# Fitting a nanobody to a Lar family protein

How does a binder cover a patch of nonpolar side chains when charged ones stand right beside it? That is the problem posed by this site on a Lar family restriction alleviation protein from Actinoplanes, where leucines and valines lie among arginines and acidic residues. Nothing here comes from an assay: the structures and all effects on binding are a model's predictions.

The target, possibly one domain of the protein: MGSKRGMFLSALARSIEGGAAPCPMCGKGNLRLRYVADPMSRVGYLDAWCDNCFKGVHVSRASVPDGMRFTPFGDCGEGDVPNCTTVN

The starting nanobody: DVQLVESGGGLVNPGGSLRLSCAASGRISSIKAMGWFRQAPGKEREFVVAIPNNGRPKDAVSLEGRFTISRDNAKNTVYLQINSLRPEDTAVYYCASARVIFYDLAYEEGIYSYWGQGTLVTVSS

Backbone model:
């Protein structure tokens, strides 16, 4: 029905309360996600990926759900693309 | 475990206005955004407008501001005000709700977890 990006986003949206979901692309991995956000506004970005085939999406400007853990923007500030080394 | 029920569709004359309603029930706390889509005969379903529970509405630019969403939190209901109706606005209008707020992806059908059955709007020609 939808695009591959749309299918991935659909699986991601359904999984967010549960924390894990099967990858719609390969069927073998689970979706992982990481929010990075400003602690005050709880607005930032989200990376999501399959832990088997490593296909994923980047979602700019997302609100962190209540109770969801996230990585605060560190010393990098919200307006800067982080130049901090992160393990992807 | 969210149910959405649209109402307010019908036959209207060109140039007229119509207000659609979408009442939500069930697990209301899971609703983070609500939106409207429409599907005209022979066409793919298209985004109309959406509103996150913590931000401003986002509408489809191609609809030229003729479609306005509003929210009544006490009734768990969103409304779609459709103005200056044209024959090409004839479609089934669907209400949808999302568990996430992706501010720039309101148009993506995939982020909406629950959908109503739709209400038909017919604009006579």
């Amino acid at each position: 029905m939808g695009s591959k990006r749309g299918m991935f986003l659909s699986a991601l949206a359904r999984s967010i309360e549960g924390g894990a979901a099967p990858c719609p692309m390969c069927g073998k991995g689970n979706l992982r996600l990481r929010y990075v956000a400003d602690p005050m506004s709880r607005v930032g970005y989200l990376d999501a990926w399959c832990d088997n085939c490593f296909k994923g999406v980047h979602v700019s400007r997302a609100s962190v759900p209540d109770g969801m853990r996230f990585t605060p923007f560190g010393d990098c500030g919200e307006g800067d693309v982080p130049n901090c080394t992160t393990v992807n | 475990d969210v149910q959405l029920v649209e109402s307010g569709g019908g036959l209207v004359n060109p140039g007229g206005s119509l207000r659609l309603s979408c009442a939500a029930s069930g697990r209301i706390s899971s609703i983070k955004a609500m939106g409207w889509f429409r599907q005209a005969p022979g066409k793919e379903r298209e985004f109309v407008v959406a509103i996150p529970n913590n931000g401003r509405p986002k509408d489809a630019v191609s609809l030229e501001g003729r479609f306005t969403i509003s929210r009544d939190n006490a009734k768990n209901t969103v409304y779609l005000q459709i103005n200056s109706l044209r024959p090409e606005d004839t479609a089934v209008y669907y209400c949808a709700s999302a568990r996430v707020i992706f501010y720039d992806l309101a148009y993506e059908e995939g982020i909406y977890s629950y959908w109503g059955q739709g209400t038909l709007v017919t604009v006579s020609s």

Numbering runs sequentially along each chain, not by an antibody scheme. Every replacement is in the binder, and all residues numbered 99 to 114 belong to its CDR3 loop. Each step modifies the incumbent, the best design so far, and is judged against it.

## 1. Y103S

What happens when Tyr103 becomes a small, polar serine? Predicted binding is greatly reduced. Tyrosine lies against the target's Val43, Arg61, Ala62 and Ser63, with a backbone hydrogen bond to Arg61. With serine the model cannot place the binder reliably, perhaps because so little side chain remains to cover that surface.

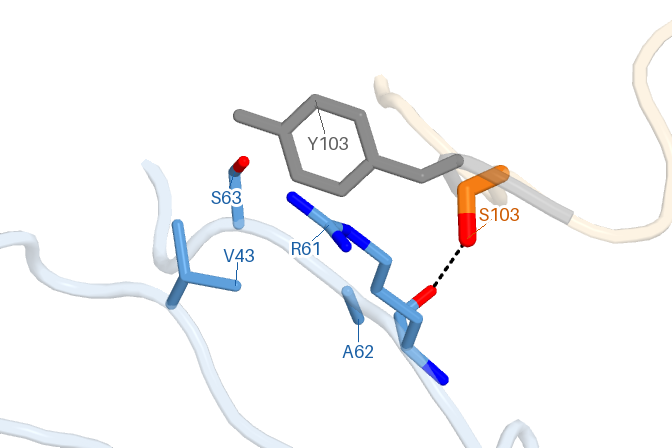
Y103S near target Val43, Arg61, Ala62 and Ser63, with the old side chain gray, the new one orange and target residues blue. Throughout, dashed lines are the polar contacts of just the one model drawn; a bond that most other predictions lack is treated as absent in the text.

## 2. D104I

How does isoleucine compare with aspartate next door? By the model, the design is far less likely to bind. Asp104 forms a salt bridge with target Arg61, which isoleucine cannot do, and no dependable binding geometry emerges. The charge pair probably matters.

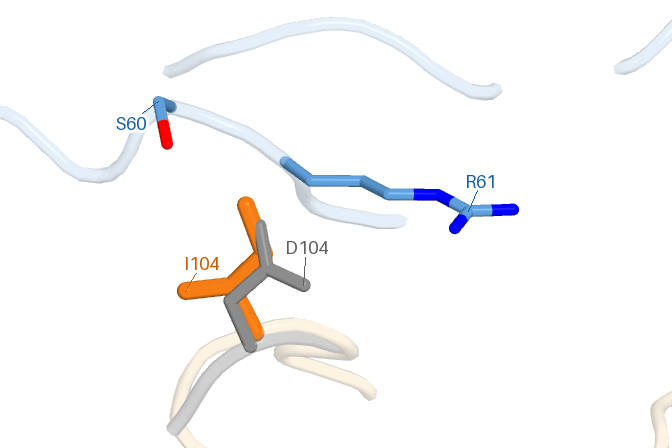
D104I near target Ser60 and Arg61.

## 3. R99V/I101V/D104V

What do three valines do together? Predicted binding drops sharply, and the binder's placement is uncertain. Valine can reproduce neither Arg99's salt bridge to target Glu17 nor Asp104's to Arg61, while Ile101 normally pairs its backbone with target Ser63. Losing Asp104 might suffice, but the effects are not separated.

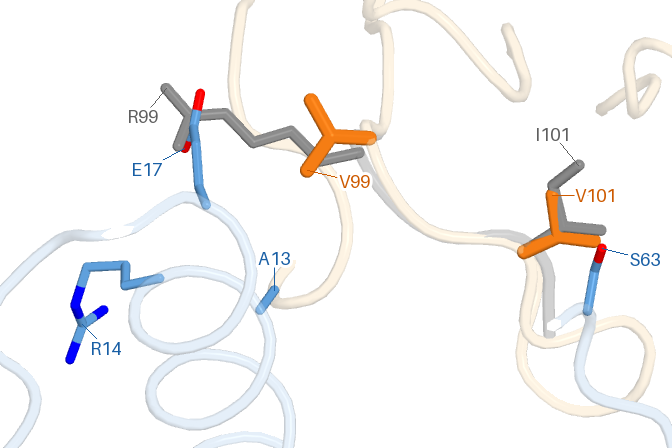
I101V and R99V near target Ala13, Arg14, Glu17 and Ser63.

## 4. G110E/I111V

What follows from enlarging position 110 and trimming 111? Modelled binding is much reduced. Both original residues only graze the target's helix. Glu110 now presses on target Gly6 and Val111 stays marginal, while Arg99 loses its packing on target Glu17 and Glu108 on Leu9. A side chain in place of glycine may displace the loop, though valine could also contribute.

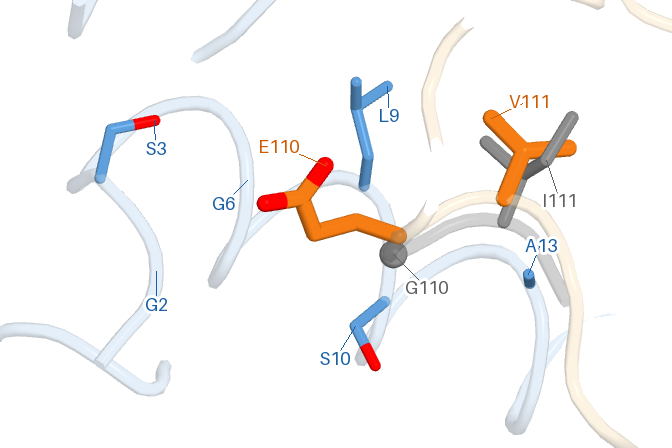
G110E/I111V near target Gly6, Leu9, Ser10 and Ala13.

## 5. Y103Q

How does glutamine, longer than serine, fare at 103? The model finds binding far less likely. No trustworthy arrangement replaces tyrosine's contacts around target Val43 and Arg61, suggesting that a flexible amide is a poor substitute for the ring.

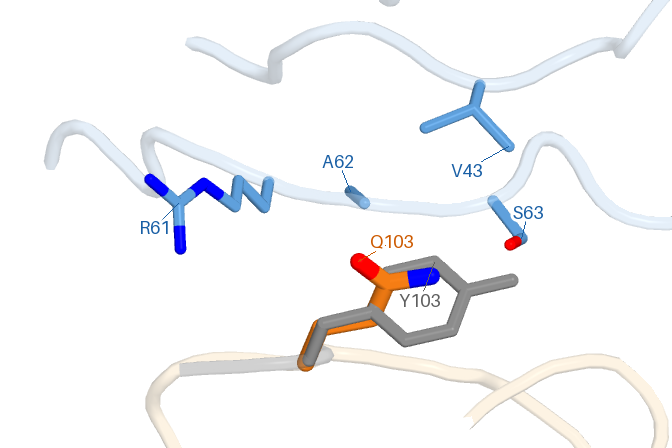
Y103Q near target Val43, Arg61, Ala62 and Ser63.

## 6. S30A

What about removing a hydroxyl in CDR1? Predicted binding is essentially unchanged. Neither serine nor alanine at binder position 30 touches the target consistently, so the starting design remains the incumbent.

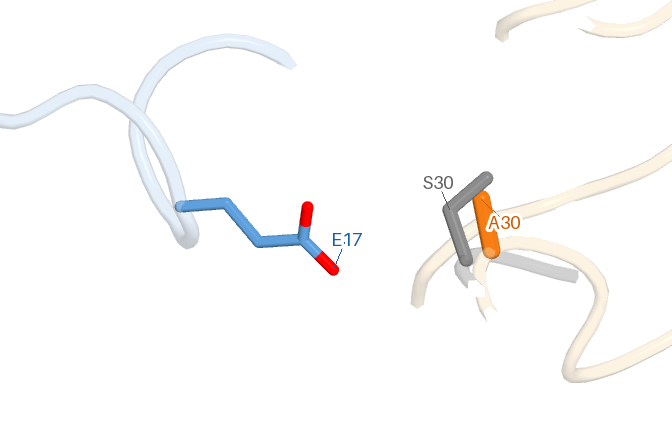
S30A, shown with target Glu17.

## 7. I101L/S113L

What do leucines at 101 and 113 bring? Predicted binding is improved, making this the incumbent. Leu101 keeps isoleucine's packing and backbone bond with target Ser63. Leu113 reaches target Ala13, Arg14 and Glu17, where serine had no lasting contact. Meanwhile, binder Asn54 loses its hydrogen bond to Ser63, and Tyr103 leaves target Ala62. The added helix contact may help, but neither replacement is tested alone.

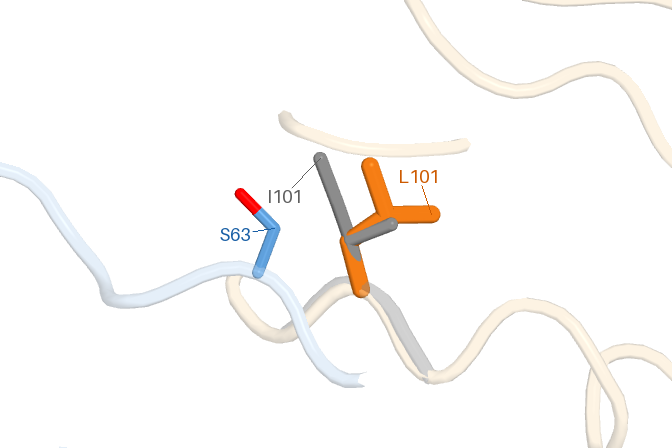
I101L beside target Ser63.

## 8. L105E

What if Leu105 becomes an acid? The design is more likely to bind, by the model, and takes over as incumbent. Leucine rests on target Leu9 and Val59. Glutamate gives up Val59, keeps Leu9 and forms a salt bridge with target Arg5. Its methylenes plausibly suit the nonpolar edge while its carboxylate meets the charge. Nearby, Ile111 settles onto Leu9 as Glu108 withdraws.

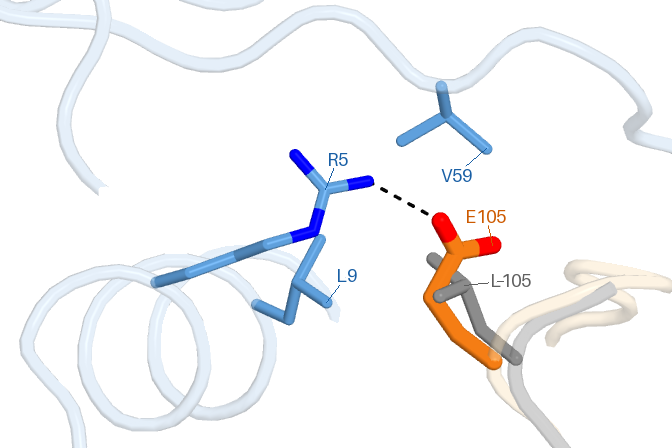
L105E near target Arg5, Leu9 and Val59.

## 9. Y103I

How does a branched hydrocarbon serve at 103? Predicted binding stays about level, and the incumbent stands. Isoleucine retains target Val43, Arg61 and Ala62 and the backbone bond, although it misses Ser63. Gly110's bond to target Ser10 and Tyr114's packing on Glu17 also lapse. Nonpolar bulk seems sufficient, even without a ring.

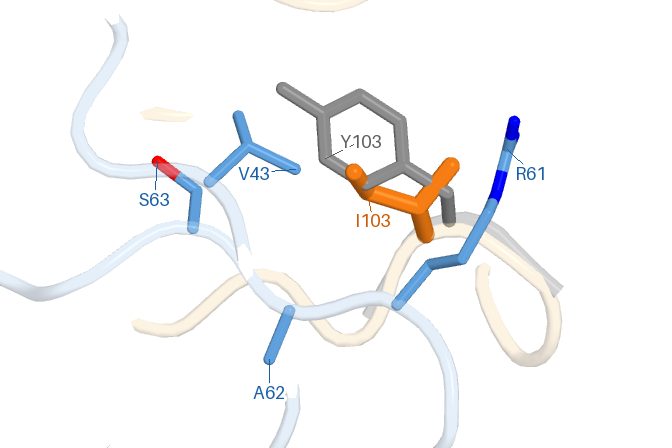
Y103I near target Val43, Arg61, Ala62 and Ser63.

## 10. Y103F

Does tyrosine's hydroxyl make a difference? The model sees no appreciable change in binding. Phenylalanine reproduces all of Tyr103's contacts, so the hydroxyl appears dispensable. The incumbent keeps its tyrosine.

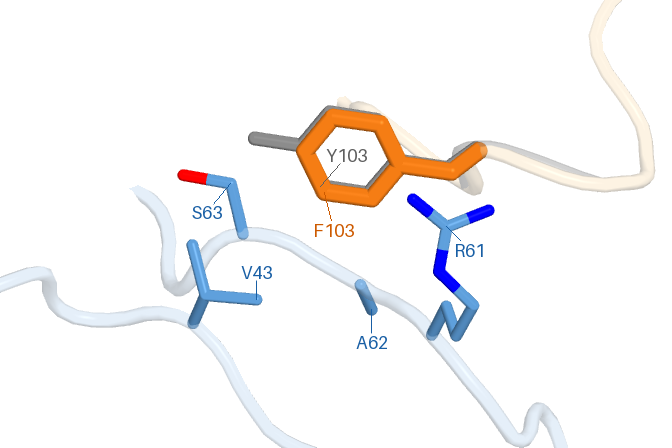
Y103F near target Val43, Arg61, Ala62 and Ser63.

## 11. I111L

What happens when the branch in Ile111 moves? Predicted binding is much the same, so the replacement is not kept. Both isomers rest on target Leu9, and the loss of Gly110's bond to target Ser10 and Tyr114's packing on Glu17 carries little apparent cost.

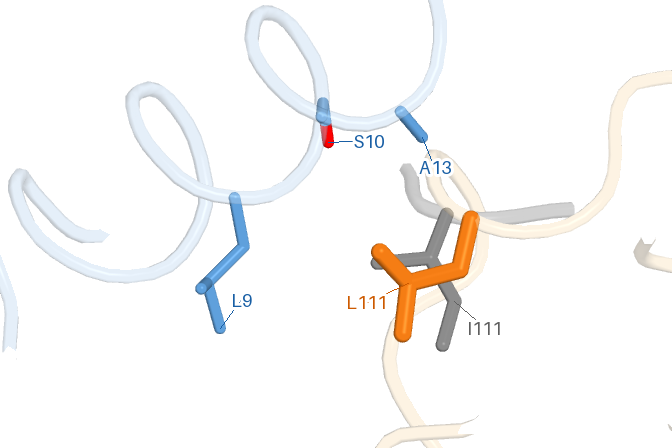
I111L near target Leu9, Ser10 and Ala13.

## 12. Y103D/D104Y

What if the ring and the acid trade places? Predicted binding falls steeply. Asp103 keeps the backbone bond to target Arg61 but exchanges tyrosine's packing for contact with target Val59. Tyr104 only brushes Arg61, with no salt bridge, and Leu101 detaches from target Ser63. Composition is identical, so the placement of each group evidently matters.

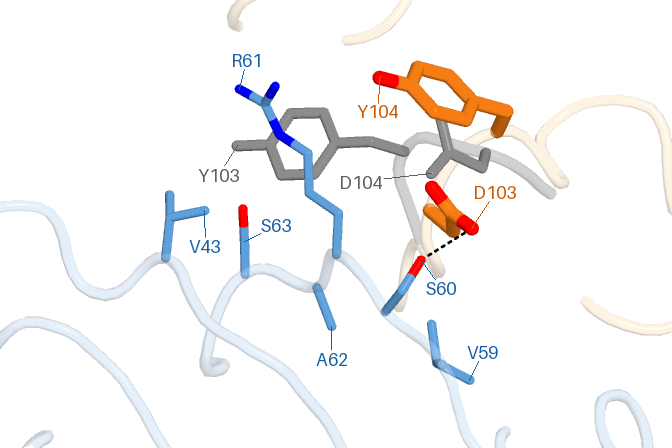
Y103D/D104Y near target Val43, Val59, Arg61 and Ser63.

## 13. Y103E/Y114N

How do glutamate at 103 and asparagine at 114 perform? The pair is much less likely to bind, the model says. Glu103 gains a salt bridge to target Arg61, but Asp104 loses its own, and contact with target Val43, Ala62 and Ser63 disappears. Asn114 also forfeits tyrosine's packing and hydrogen bond with target Glu17. The bridge has merely moved, and either replacement could share in the decline.

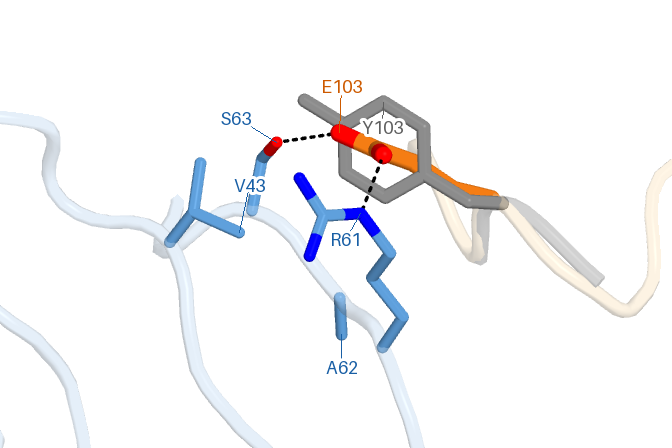
Y103E near target Val43, Arg61, Ala62 and Ser63.

## 14. L101I/Y103F

What does isoleucine at 101 do alongside phenylalanine at 103? Predicted binding is about unchanged, leaving the incumbent in place. Both preserve their predecessors' contacts, and binder Asn54 regains its bond to target Ser63. Position 101 may accept either isomer because its hydrogen bond uses the backbone.

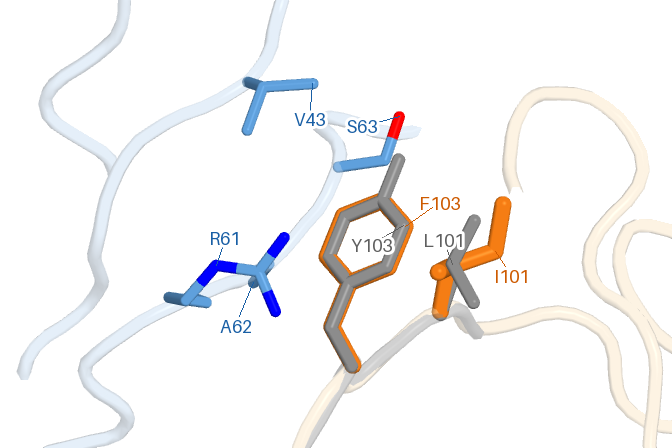
Y103F and L101I near target Val43, Arg61, Ala62 and Ser63.

## 15. E105Y

How does a ring compare with the acid at 105? Predicted binding is reduced. Tyrosine lies against target Arg5, Leu9 and Val59 but cannot make the salt bridge. Since leucine also trails glutamate, charge seems worth more here than broader packing.

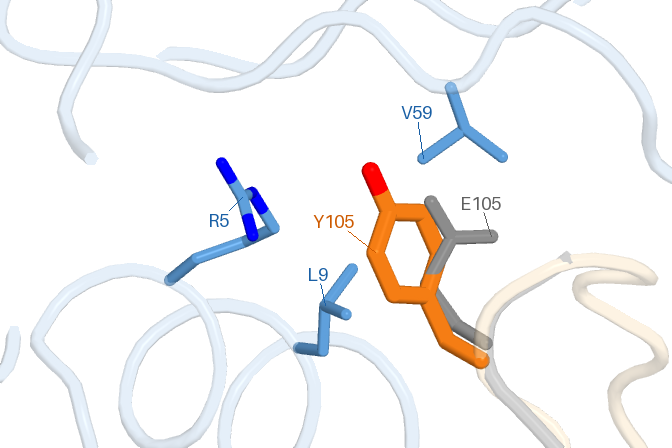
E105Y near target Arg5, Leu9 and Val59.

## 16. F102L/E108L/L113S

What results from leucines at 102 and 108 with serine at 113? Binding becomes less likely in the model. Phe102 spans target Leu9, Leu46, Val59 and Ala62, whereas leucine keeps only Val59. Leu108 gains packing on target Gly6 and Leu9. Ser113 trades packing for a hydrogen bond to target Glu17, and Arg99's salt bridge there is lost. An underfilled hydrophobic patch is a plausible cause, though not an isolated one.

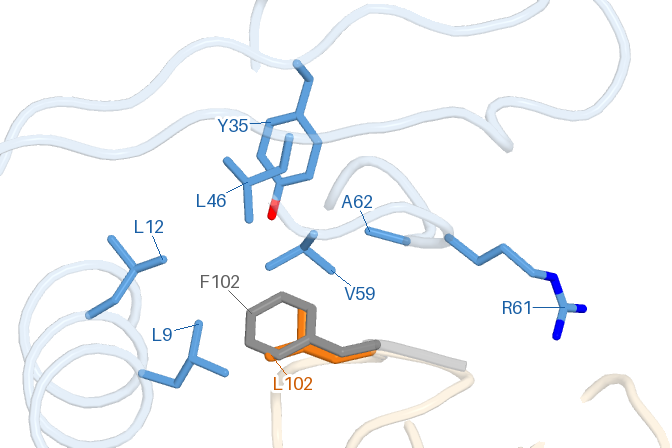
F102L near target Leu9, Leu12, Leu46, Val59 and Ala62.

## 17. I111A

What happens with just a methyl group at 111? Predicted binding is strongly reduced. Alanine loses target Leu9 and merely skims Ala13, while binder Lys58 comes near the like-charged target Arg61. Given leucine's earlier result, this position probably needs enough hydrocarbon to reach Leu9.

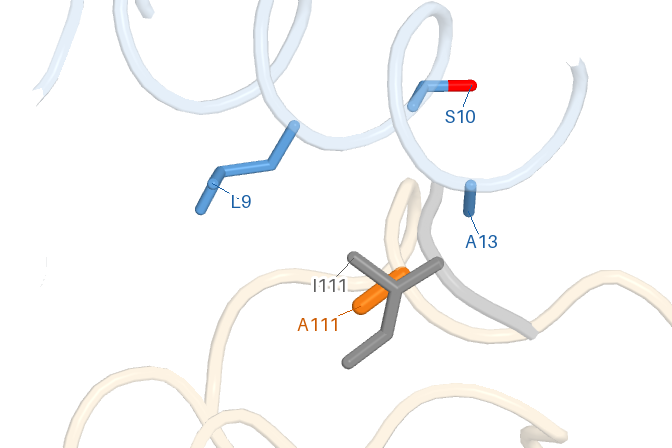
I111A near target Leu9, Ser10 and Ala13.

## 18. L101V/Y103F/L113S

How do valine, phenylalanine and serine combine at these positions? Predicted binding is improved, giving a new incumbent. Val101 and Phe103 preserve the existing contacts, and Ser113 swaps leucine's packing for a hydrogen bond to target Glu17. Phe102 adds target Ile16, Gly110's backbone bonds to target Arg14, and binder Asn54 recovers target Ser63. Arg99's salt bridge and Tyr114's contacts with Glu17 vanish. The loop may sit better overall, but no single replacement can take the credit.

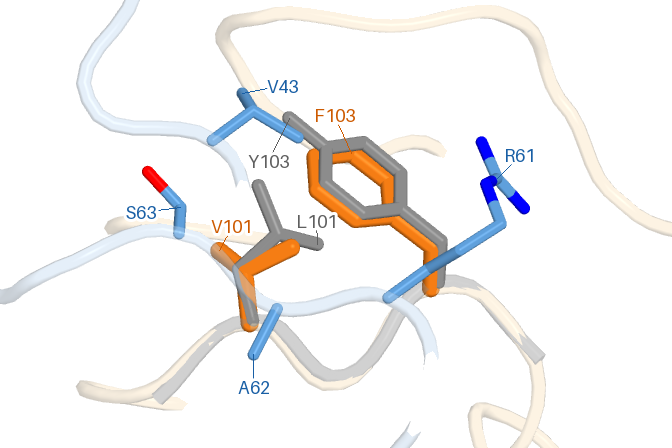
Y103F and L101V near target Val43, Arg61, Ala62 and Ser63.

## 19. N54S/F103Q

What about serine at 54 in CDR2 with glutamine at 103? The model makes binding far less likely. Binder Ser54 loses asparagine's bond to target Ser63. Gln103 holds only target Arg61, and the backbones of Gly110 and Ile111 release target Arg14. Step 5 makes glutamine the likelier cause, although serine may contribute.

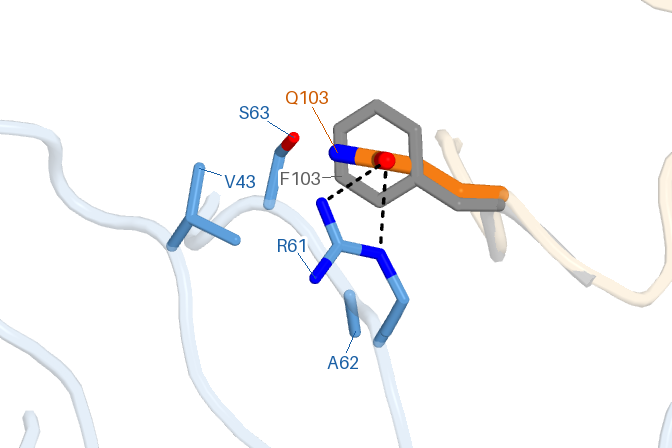
F103Q near target Val43, Arg61, Ala62 and Ser63.

## What this target asks of a binder

The best design comes from step 18 and carries I101V/Y103F/L105E relative to the start. Its predicted binding is greatly improved, and the model is confident in its interface.

Its sequence: DVQLVESGGGLVNPGGSLRLSCAASGRISSIKAMGWFRQAPGKEREFVVAIPNNGRPKDAVSLEGRFTISRDNAKNTVYLQINSLRPEDTAVYYCASARVVFFDEAYEEGIYSYWGQGTLVTVSS

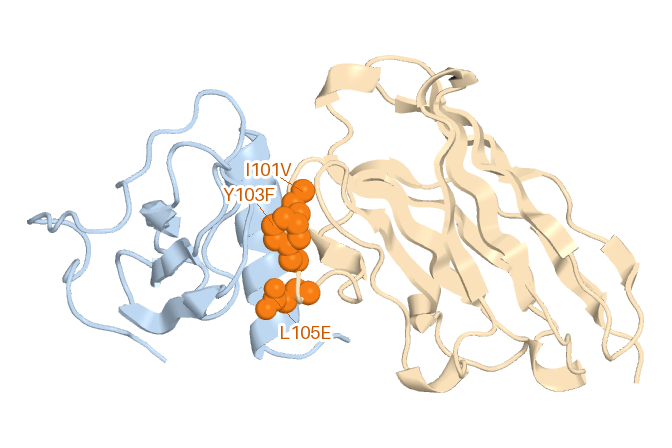
The whole final complex, with the target pale blue, the binder pale orange and side chains that differ from the start as orange spheres.

The predictions favor a nonpolar center in CDR3. Phe102 covers target Leu9, Leu12, Ile16, Leu46 and Val59, with Val100 on Ala13 and Ile16. Position 103 takes phenylalanine, tyrosine or isoleucine, and 111 takes isoleucine or leucine. The backbones of 101 and 103 pair with target Ser63 and Arg61, and valine, isoleucine and leucine all serve at 101.

At the rim, they favor complementary charges: Asp104 for target Arg61 and Glu105 for target Arg5. Gly110 is best retained, as its backbone bonds to target Ser10 and Arg14. Contacts with target Glu17 appear more negotiable.

The predictions argue against small or strongly polar side chains at 103, uncharged ones at 104 and 105, and alanine at 111. Shrinking Phe102 or enlarging Gly110 also looks unfavorable, though each is seen only in combination with other replacements.